User: The target is formamidopyrimidine-DNA glycosylase from Pseudomonadota.

Target sequence: MPELPEVETTIRGLSEVLMGEKIIDVKVRRASLRRPIPSDIQERLIGSTIISLSRRAKYGIIVNDRDDALIFHLGMSGRWKINPENFEKHDHFVLQTKNNFIVSLYDPRRFGSLDLVKKNQLLEWSYFRNIGPEPLTGNFNPEYLQKKLFSSSAPIKKILLDQKVVAGIGNIYACEALHQAKIHPQRPSKNLNFDEITSLVFSIKNILQKAIAEGGSTLKDYARPNGELGYFSTKFKVYGKEGEQCECGHTIERYTLGGRSTFLCSSCQK

Starting nanobody, numbered sequentially along the chain: DVQLQASGGGSVQAGGSLRLSCVASQNDIDRFIMGWYRQVPGSQRERVALIFKGRTAYAGSVEGRFTISRDNAKNSIYLQMNNLKPEDSAVYYCRAGLFRAYWGQGTQVTVSS

Structure prediction before any mutation:
Amino acid sequence: MPELPEVETTIRGLSEVLMGEKIIDVKVRRASLRRPIPSDIQERLIGSTIISLSRRAKYGIIVNDRDDALIFHLGMSGRWKINPENFEKHDHFVLQTKNNFIVSLYDPRRFGSLDLVKKNQLLEWSYFRNIGPEPLTGNFNPEYLQKKLFSSSAPIKKILLDQKVVAGIGNIYACEALHQAKIHPQRPSKNLNFDEITSLVFSIKNILQKAIAEGGSTLKDYARPNGELGYFSTKFKVYGKEGEQCECGHTIERYTLGGRSTFLCSSCQK
Amino acid sequence: DVQLQASGGGSVQAGGSLRLSCVASQNDIDRFIMGWYRQVPGSQRERVALIFKGRTAYAGSVEGRFTISRDNAKNSIYLQMNNLKPEDSAVYYCRAGLFRAYWGQGTQVTVSS
Repeated sequence: MPELPEVETTIRGLSEVLMGEKIIDVKVRRASLRRPIPSDIQERLIGSTIISLSRRAKYGIIVNDRDDALIFHLGMSGRWKINPENFEKHDHFVLQTKNNFIVSLYDPRRFGSLDLVKKNQLLEWSYFRNIGPEPLTGNFNPEYLQKKLFSSSAPIKKILLDQKVVAGIGNIYACEALHQAKIHPQRPSKNLNFDEITSLVFSIKNILQKAIAEGGSTLKDYARPNGELGYFSTKFKVYGKEGEQCECGHTIERYTLGGRSTFLCSSCQK
Repeated sequence: DVQLQASGGGSVQAGGSLRLSCVASQNDIDRFIMGWYRQVPGSQRERVALIFKGRTAYAGSVEGRFTISRDNAKNSIYLQMNNLKPEDSAVYYCRAGLFRAYWGQGTQVTVSS
């Protein structure tokens, strides 16, 4: 499931082939994903030039010279292919540039989305309006997180997954950050002291930065736009490693929490 | 990690030709988005040419004059630069795109009037 690092890596890869390029063709091969693809997407994109690519939380944002923002979410199984040899059944949306590069949104589960919003309306767009600070900026800091936690009895992992609290963190990186910070994922959030909150903020930033540097994680259900594996999955400490030994020698455990698998070392994480 | 070594820069008069080479430390370079970029002092790096999965792309300012090519057996890409102009003077960098960008050392190209 793509999280902040995978979307960041995707945007960086797409930017290499799309930045400054004129779109000459758009193919919509399926009318809807999680929701309908905008019916005017071809007319608004064809003939335009891409002027920026960026990320907000788990969304990719591609802006053209007509101030249209194409916004994508990869859902659980979405990925972009670059210069595919053939279009497969689940290649739902295709762009071709004047320089003859082709990108295709592949999404077998169709839990992703494509939206088209005017750039000047992005901050007010309903899916963006209440998203929390980007974790890799100074707006996400121990004082901020303390204010979000002090009155909450919810498990800390549940709070980290809340996009209103902090942008772009999902199950993989929540588990990895909590392990590095030595915090049990079921801790009531109000019970974290300021030293623990400081360690958690540092661990979130450190884990996300490392994941981006390694090209994100590759799971069995997706790959990066160029088809190469991201290496960060080889560096997981707990995620997907139930029954294996933690670096401390104790066995990594798995629980279901809120319908998601949670991985931890109960010796390290208190 | 991918290490890249660029070479082949130099000085040439306008209308002349140069060929840049970039050798990658890793095999199977056809799995990367490979490219050439250039930079003049005080400006951002400019994409010059890309090659990936049998497709090439060029900046408009060099199209028809520059050719990117790839030799997978030598883990190398090349930039053949013909009909050079003074505005082509820059430091040229090779780049490999995978899960992150890898950059070679720059090689200076200077085109005199």

Reply: All structures and outcomes here are computational predictions, not measurements.

User: Say we make K53R in the binder's CDR2, where Lys53 rests against the target's Asn83. Is the prediction a gain, a loss or no real change in binding?

Reply: No real change. Arginine lies against Asn83 too, so one long, positive side chain seems as suitable as the other. Lys53 stays.

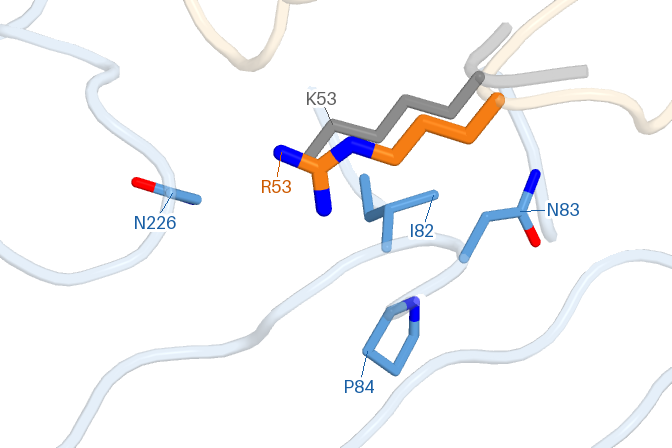
K53R near the target's Ile82, Asn83 and Asn226, with the old side chain gray, the new one orange and target residues blue. Throughout, dashed lines are the polar contacts of just the one model drawn; the discussion ignores those that don't recur across predictions.

User: Phe52 in CDR2 contacts the target's Ile82, Asn83 and Phe101, and its backbone hydrogen-bonds to Asn83. Is F52Y a predicted improvement on the parent sequence?

Reply: No, it's on par. Tyrosine keeps those contacts and adds a hydrogen bond to the target's Asn226 backbone. That may merely repay the cost of taking its hydroxyl out of water. Phe52 stays.

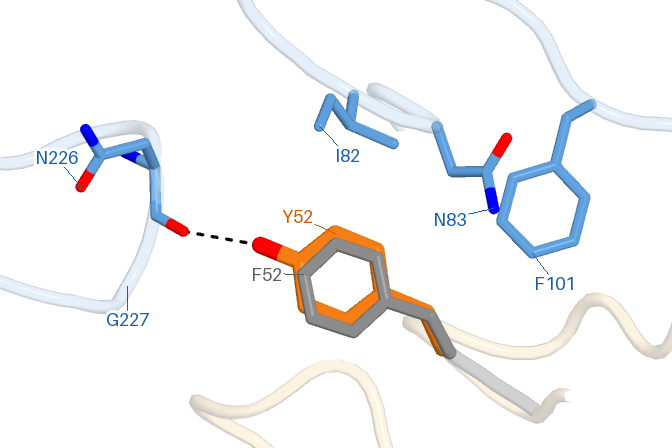
F52Y with the target's Ile82, Asn83, Phe101 and Asn226.

User: Arg95 in CDR3 forms a salt bridge with the target's Glu16. Where does R95P stand against the parent sequence in predicted binding?

Reply: Far behind. Proline makes no steady contact with the target. Losing the charge pair probably hurts, and proline may also distort the base of the loop.

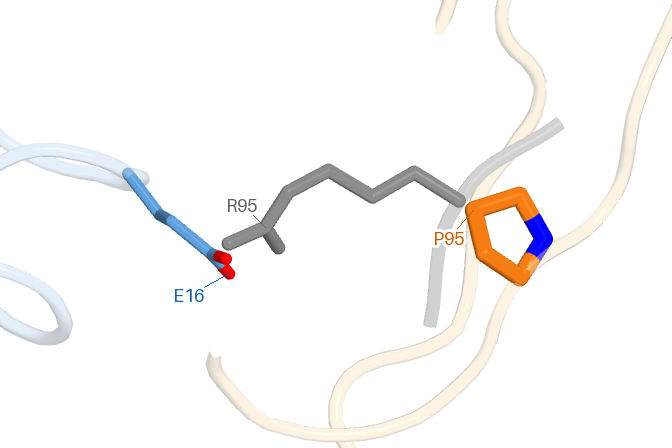
R95P with the target's Glu16.

User: Leu98 in CDR3 only grazes the target's Asn226 and Glu228. How does L98I change predicted affinity?

Reply: It probably leaves it unchanged. Isoleucine brushes those residues and others nearby, including the target's Gly13 and Ile82, but settles against none. Rearranging the same atoms apparently adds little, and Leu98 remains.

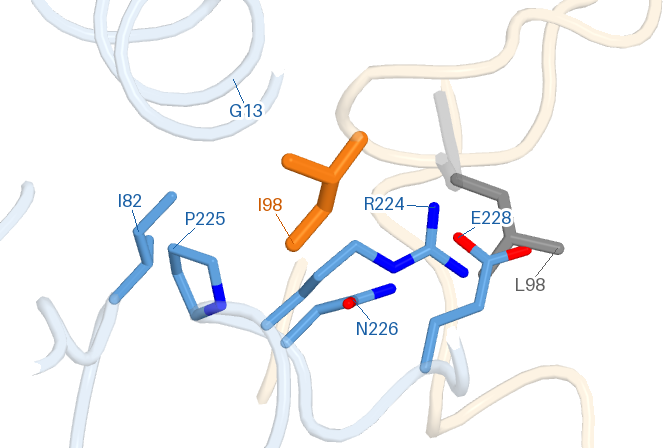
L98I with the target's Gly13, Ile82, Asn226 and Glu228.

User: Suppose Lys53, lying against the target's Asn83, takes the mutation K53Y. Predicted gain, loss or no real change?

Reply: A large loss, with no reliable binding position emerging. Perhaps a rigid ring fits poorly where flexible lysine and arginine manage, but there are no trustworthy contacts to confirm that.

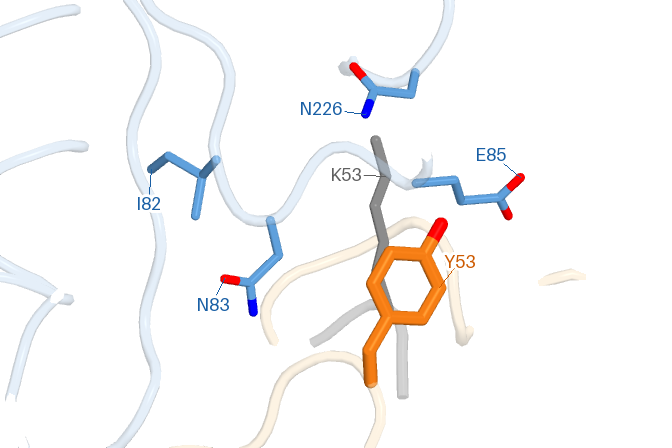
K53Y with the target's Ile82, Asn83, Glu85 and Asn226.

User: Ile33 in CDR1 touches the target's Val17. Is I33L expected to bind better than the parent sequence?

Reply: Yes, it's an improvement. Leucine reaches the target's Phe101 as well as Val17, and branching farther from the backbone likely suits this hydrophobic patch. CDR3 also gains contacts: Leu98 with the target's Gly13 and Glu228, and Phe99 with its Pro225. This variant becomes the parent sequence.

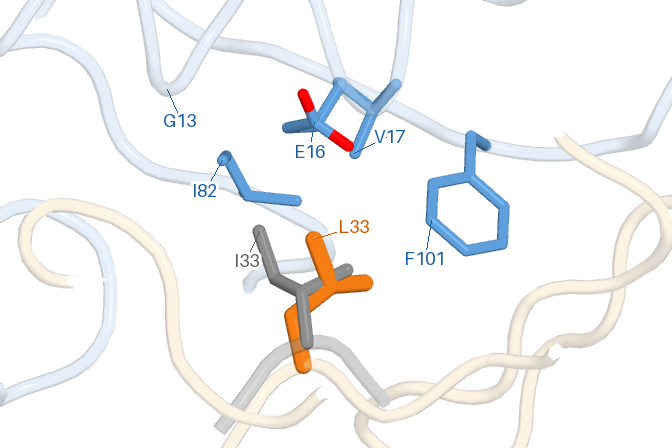
I33L with the target's Glu16, Val17 and Phe101.

User: Phe52 now sits against the target's Ile82, Asn83, Phe101 and Asn226. Where do the predictions place F52H relative to the parent sequence?

Reply: Level with it. Histidine still touches Ile82 and Phe101 and hydrogen-bonds to Asn83, although the Asn226 contact goes, as does a hydrogen bond from the binder's Arg55 to the target's Asn100. Several kinds of flat ring seem to serve here. Phe52 is retained.

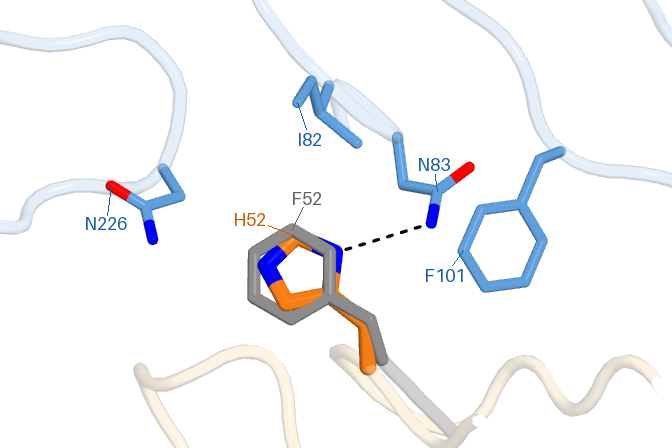
F52H with the target's Ile82, Asn83, Phe101 and Asn226.

User: The binder's Arg100, in CDR3, makes a salt bridge with the target's Glu214. What does R100G do to predicted affinity?

Reply: It probably lowers it. Glycine has no lasting contact and the binder shifts, with its Leu33 leaving the target's Val17 and Phe101. The charge pair may help hold the whole binder in place, though glycine could also loosen the loop.

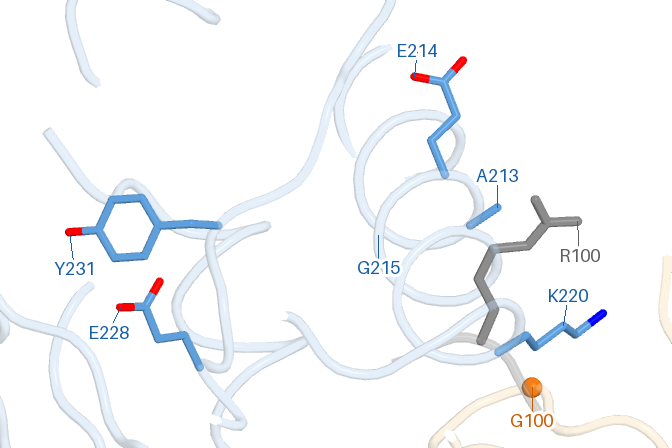
R100G with the target's Ala213, Glu214 and Gly215.

User: Ala57 in CDR2 nestles against the target's Asn99 and Phe101. With A57T, should we expect a gain, a loss or no real change?

Reply: A loss. Threonine keeps both contacts and adds a hydrogen bond to Asn99, but the binder's Leu50 loses the target's Phe101 and its Arg95 loses the salt bridge to Glu16. The extra bulk likely nudges the surfaces out of alignment.

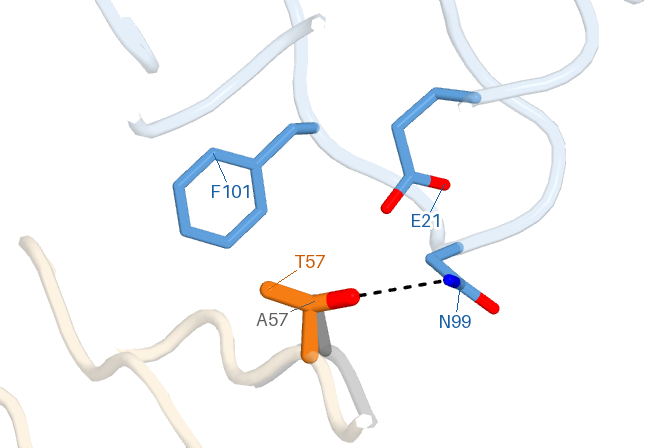
A57T with the target's Glu21, Asn99 and Phe101.

User: At Arg95, the salt-bridge partner of the target's Glu16, is R95L a predicted improvement?

Reply: No, it's a step backward. Leucine finds no stable contact, and the binder's Leu33 slips off the target's Val17 and Phe101. Since both leucine and proline do worse, the missing positive charge is the likely common cause.

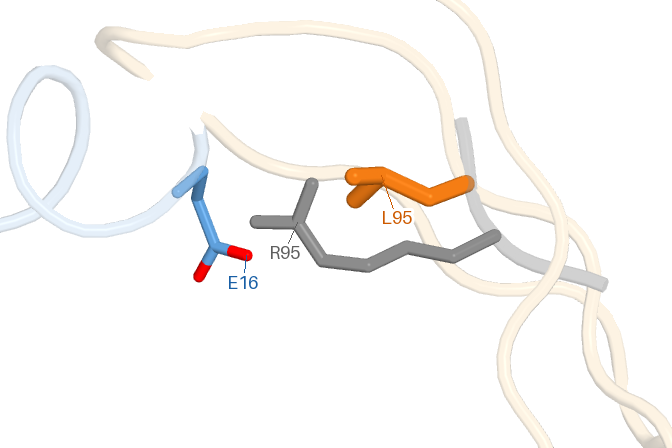
R95L with the target's Glu16.

User: K53S shortens the binder side chain that leans on the target's Asn83. How does it compare with the parent sequence in predicted binding?

Reply: They are level. Serine only skims the target, and the binder's Phe52 stops packing against Asn83. Neither length nor charge seems essential at position 53, despite its intolerance of tyrosine. Lys53 stays.

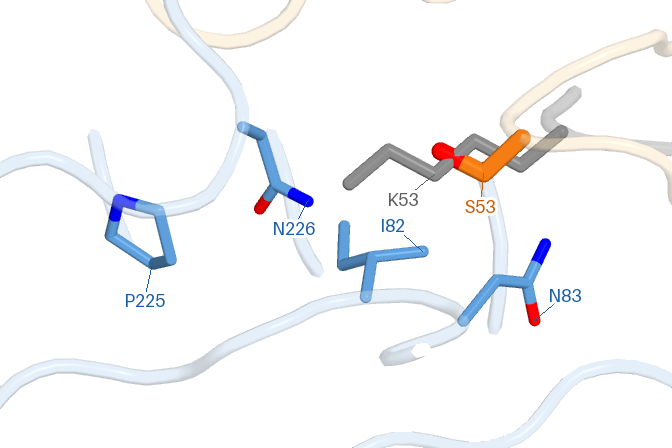
K53S with the target's Ile82, Asn83, Pro225 and Asn226.

User: Leu33 spans the target's Val17 and Phe101. How does L33P affect modelled affinity?

Reply: It probably lowers it sharply. Proline holds on to neither residue. Its ring is likely too short to reach the patch, and it may strain the backbone too.

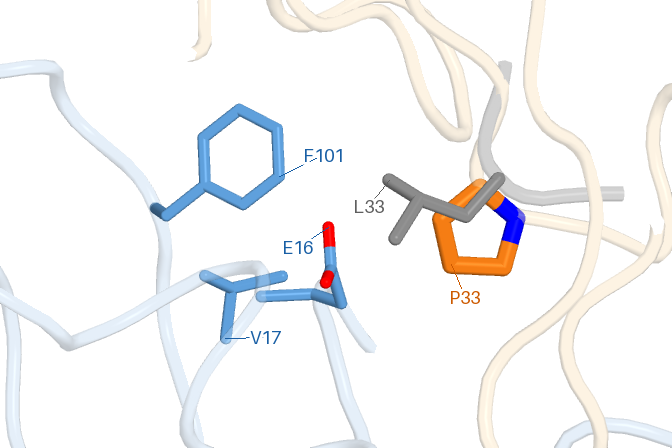
L33P with the target's Glu16, Val17 and Phe101.

User: Arg55 in CDR2 lies along the target's Asn83, Phe101 and Ile102 and hydrogen-bonds to the side chain and backbone of its Asn100. Say we make R55D. Predicted gain, loss or no real change?

Reply: A large loss. The binder docks differently, with Asp55 forming a salt bridge to the target's Arg12 and touching its Ala213. Short, negative aspartate presumably cannot replace arginine's reach and hydrogen-bond donors at the original site.

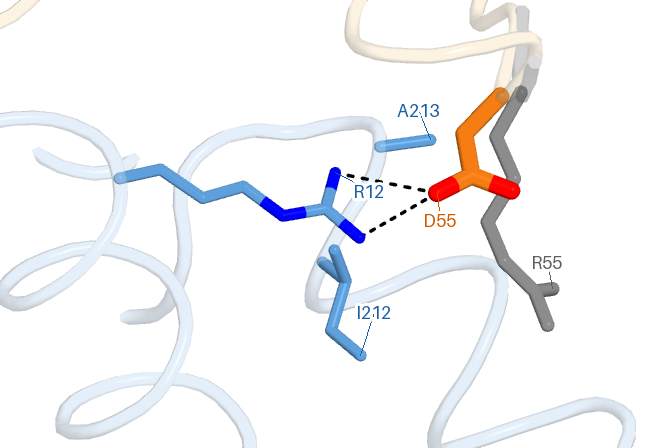
R55D with the target's Arg12, Ile212 and Ala213, the old binder laid onto the new pose.

User: Phe99 in CDR3 contacts the target's Thr9, Thr10, Arg224, Pro225 and Glu228, with a backbone hydrogen bond to Glu228. Is F99Y predicted to improve on the parent sequence?

Reply: Yes, it improves on it. Tyrosine keeps most of those contacts, trades the target's Pro225 for Gly215, and hydrogen-bonds to its Asn226. A hydroxyl plausibly suits these rather polar surroundings. The parent sequence now carries I33L+F99Y.

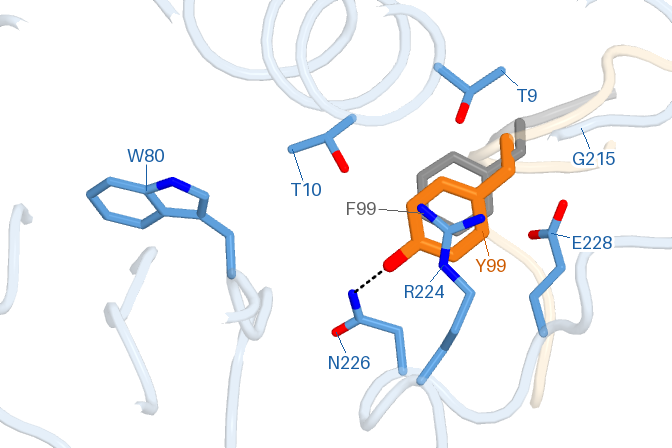
F99Y with the target's Thr9, Thr10, Gly215, Arg224, Asn226 and Glu228.

User: The binder's Leu98 now touches the target's Gly13, Ile82 and Asn226, and its backbone hydrogen-bonds to Glu228. Where does L98F stand in predicted binding?

Reply: Ahead of the parent sequence, which it replaces. Phenylalanine packs against the target's Gly13, Leu14 and Ile82, keeps the Glu228 bond and adds a backbone-to-backbone hydrogen bond with Gly13. The larger ring likely fills space beside this glycine that leucine and isoleucine leave open. The binder's Tyr99 loses its bond to Asn226, so that bond seems dispensable.

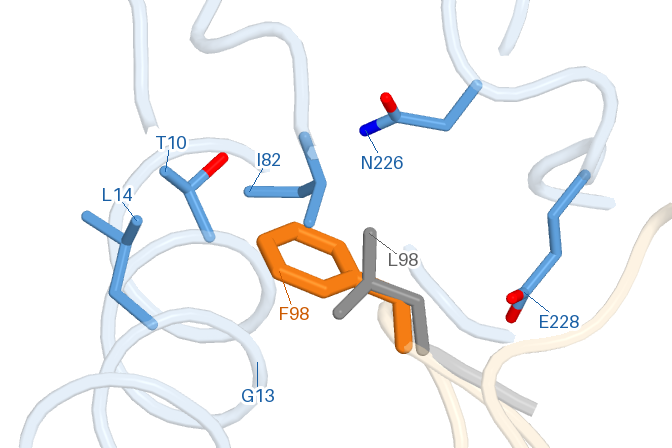
L98F with the target's Gly13, Leu14, Ile82 and Glu228.

User: What does L33V do to predicted affinity, given that Leu33 rests on the target's Val17 and Phe101?

Reply: It probably lowers it a great deal. Valine touches the target's Glu16 and Val17 but misses Phe101. The binder's Leu50 also loses Phe101, and its framework Tyr37 loses a hydrogen bond to Glu16. Of the residues tried at position 33, only leucine reaches Phe101, which suggests shape matters as well as hydrophobicity.

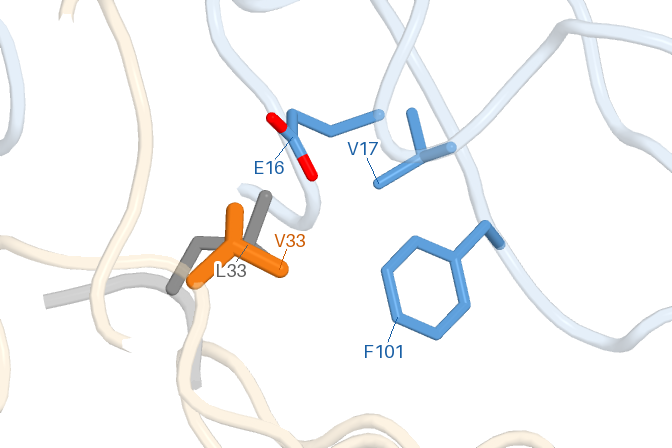
L33V with the target's Glu16, Val17 and Phe101.

User: Which design comes out best overall?

Reply: The one carrying I33L+L98F+F99Y. It is predicted to bind far better than the starting nanobody, with a confidently modelled interface.

Final sequence: DVQLQASGGGSVQAGGSLRLSCVASQNDIDRFLMGWYRQVPGSQRERVALIFKGRTAYAGSVEGRFTISRDNAKNSIYLQMNNLKPEDSAVYYCRAGFYRAYWGQGTQVTVSS

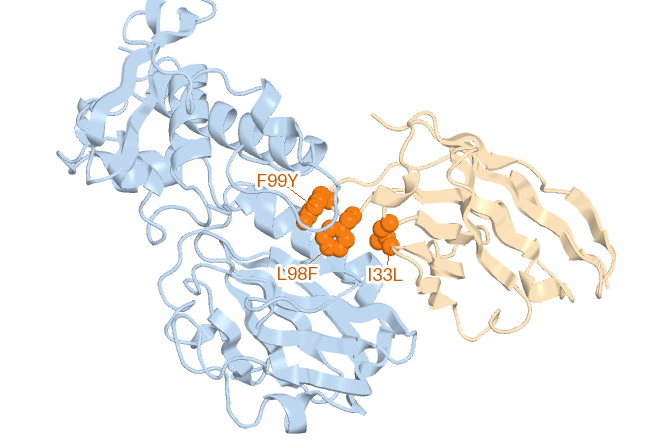
The whole final complex, with the target pale blue, the binder pale orange and side chains that differ from the start as orange spheres.

User: What does this target want from a binder?

Reply: The predictions favor well-fitted hydrophobic side chains supported by arginines. Leucine at binder position 33 covers the target's Val17 and Phe101. In CDR3, phenylalanine at 98 sits against the target's Gly13, Leu14 and Ile82, and tyrosine at 99 suits the more polar area around its Thr9, Thr10 and Arg224.

They also favor keeping the binder's Arg95 and Arg100 opposite the target's Glu16 and Glu214, and its Arg55 along the target's Asn100 to Ile102. The binder's framework Tyr37 and Arg47 add polar contacts with the target's Glu16 and Glu21, respectively, though no variant tests them. Binder position 52 accepts phenylalanine, tyrosine or histidine, and 53 accepts lysine, arginine or serine.

The changes predicted to weaken binding, and so best avoided, are proline or valine at 33, tyrosine at 53, threonine in place of the small Ala57, and the tested replacements of Arg55, Arg95 and Arg100. An added hydrogen bond alone is no assurance of a gain, as F52Y and A57T show.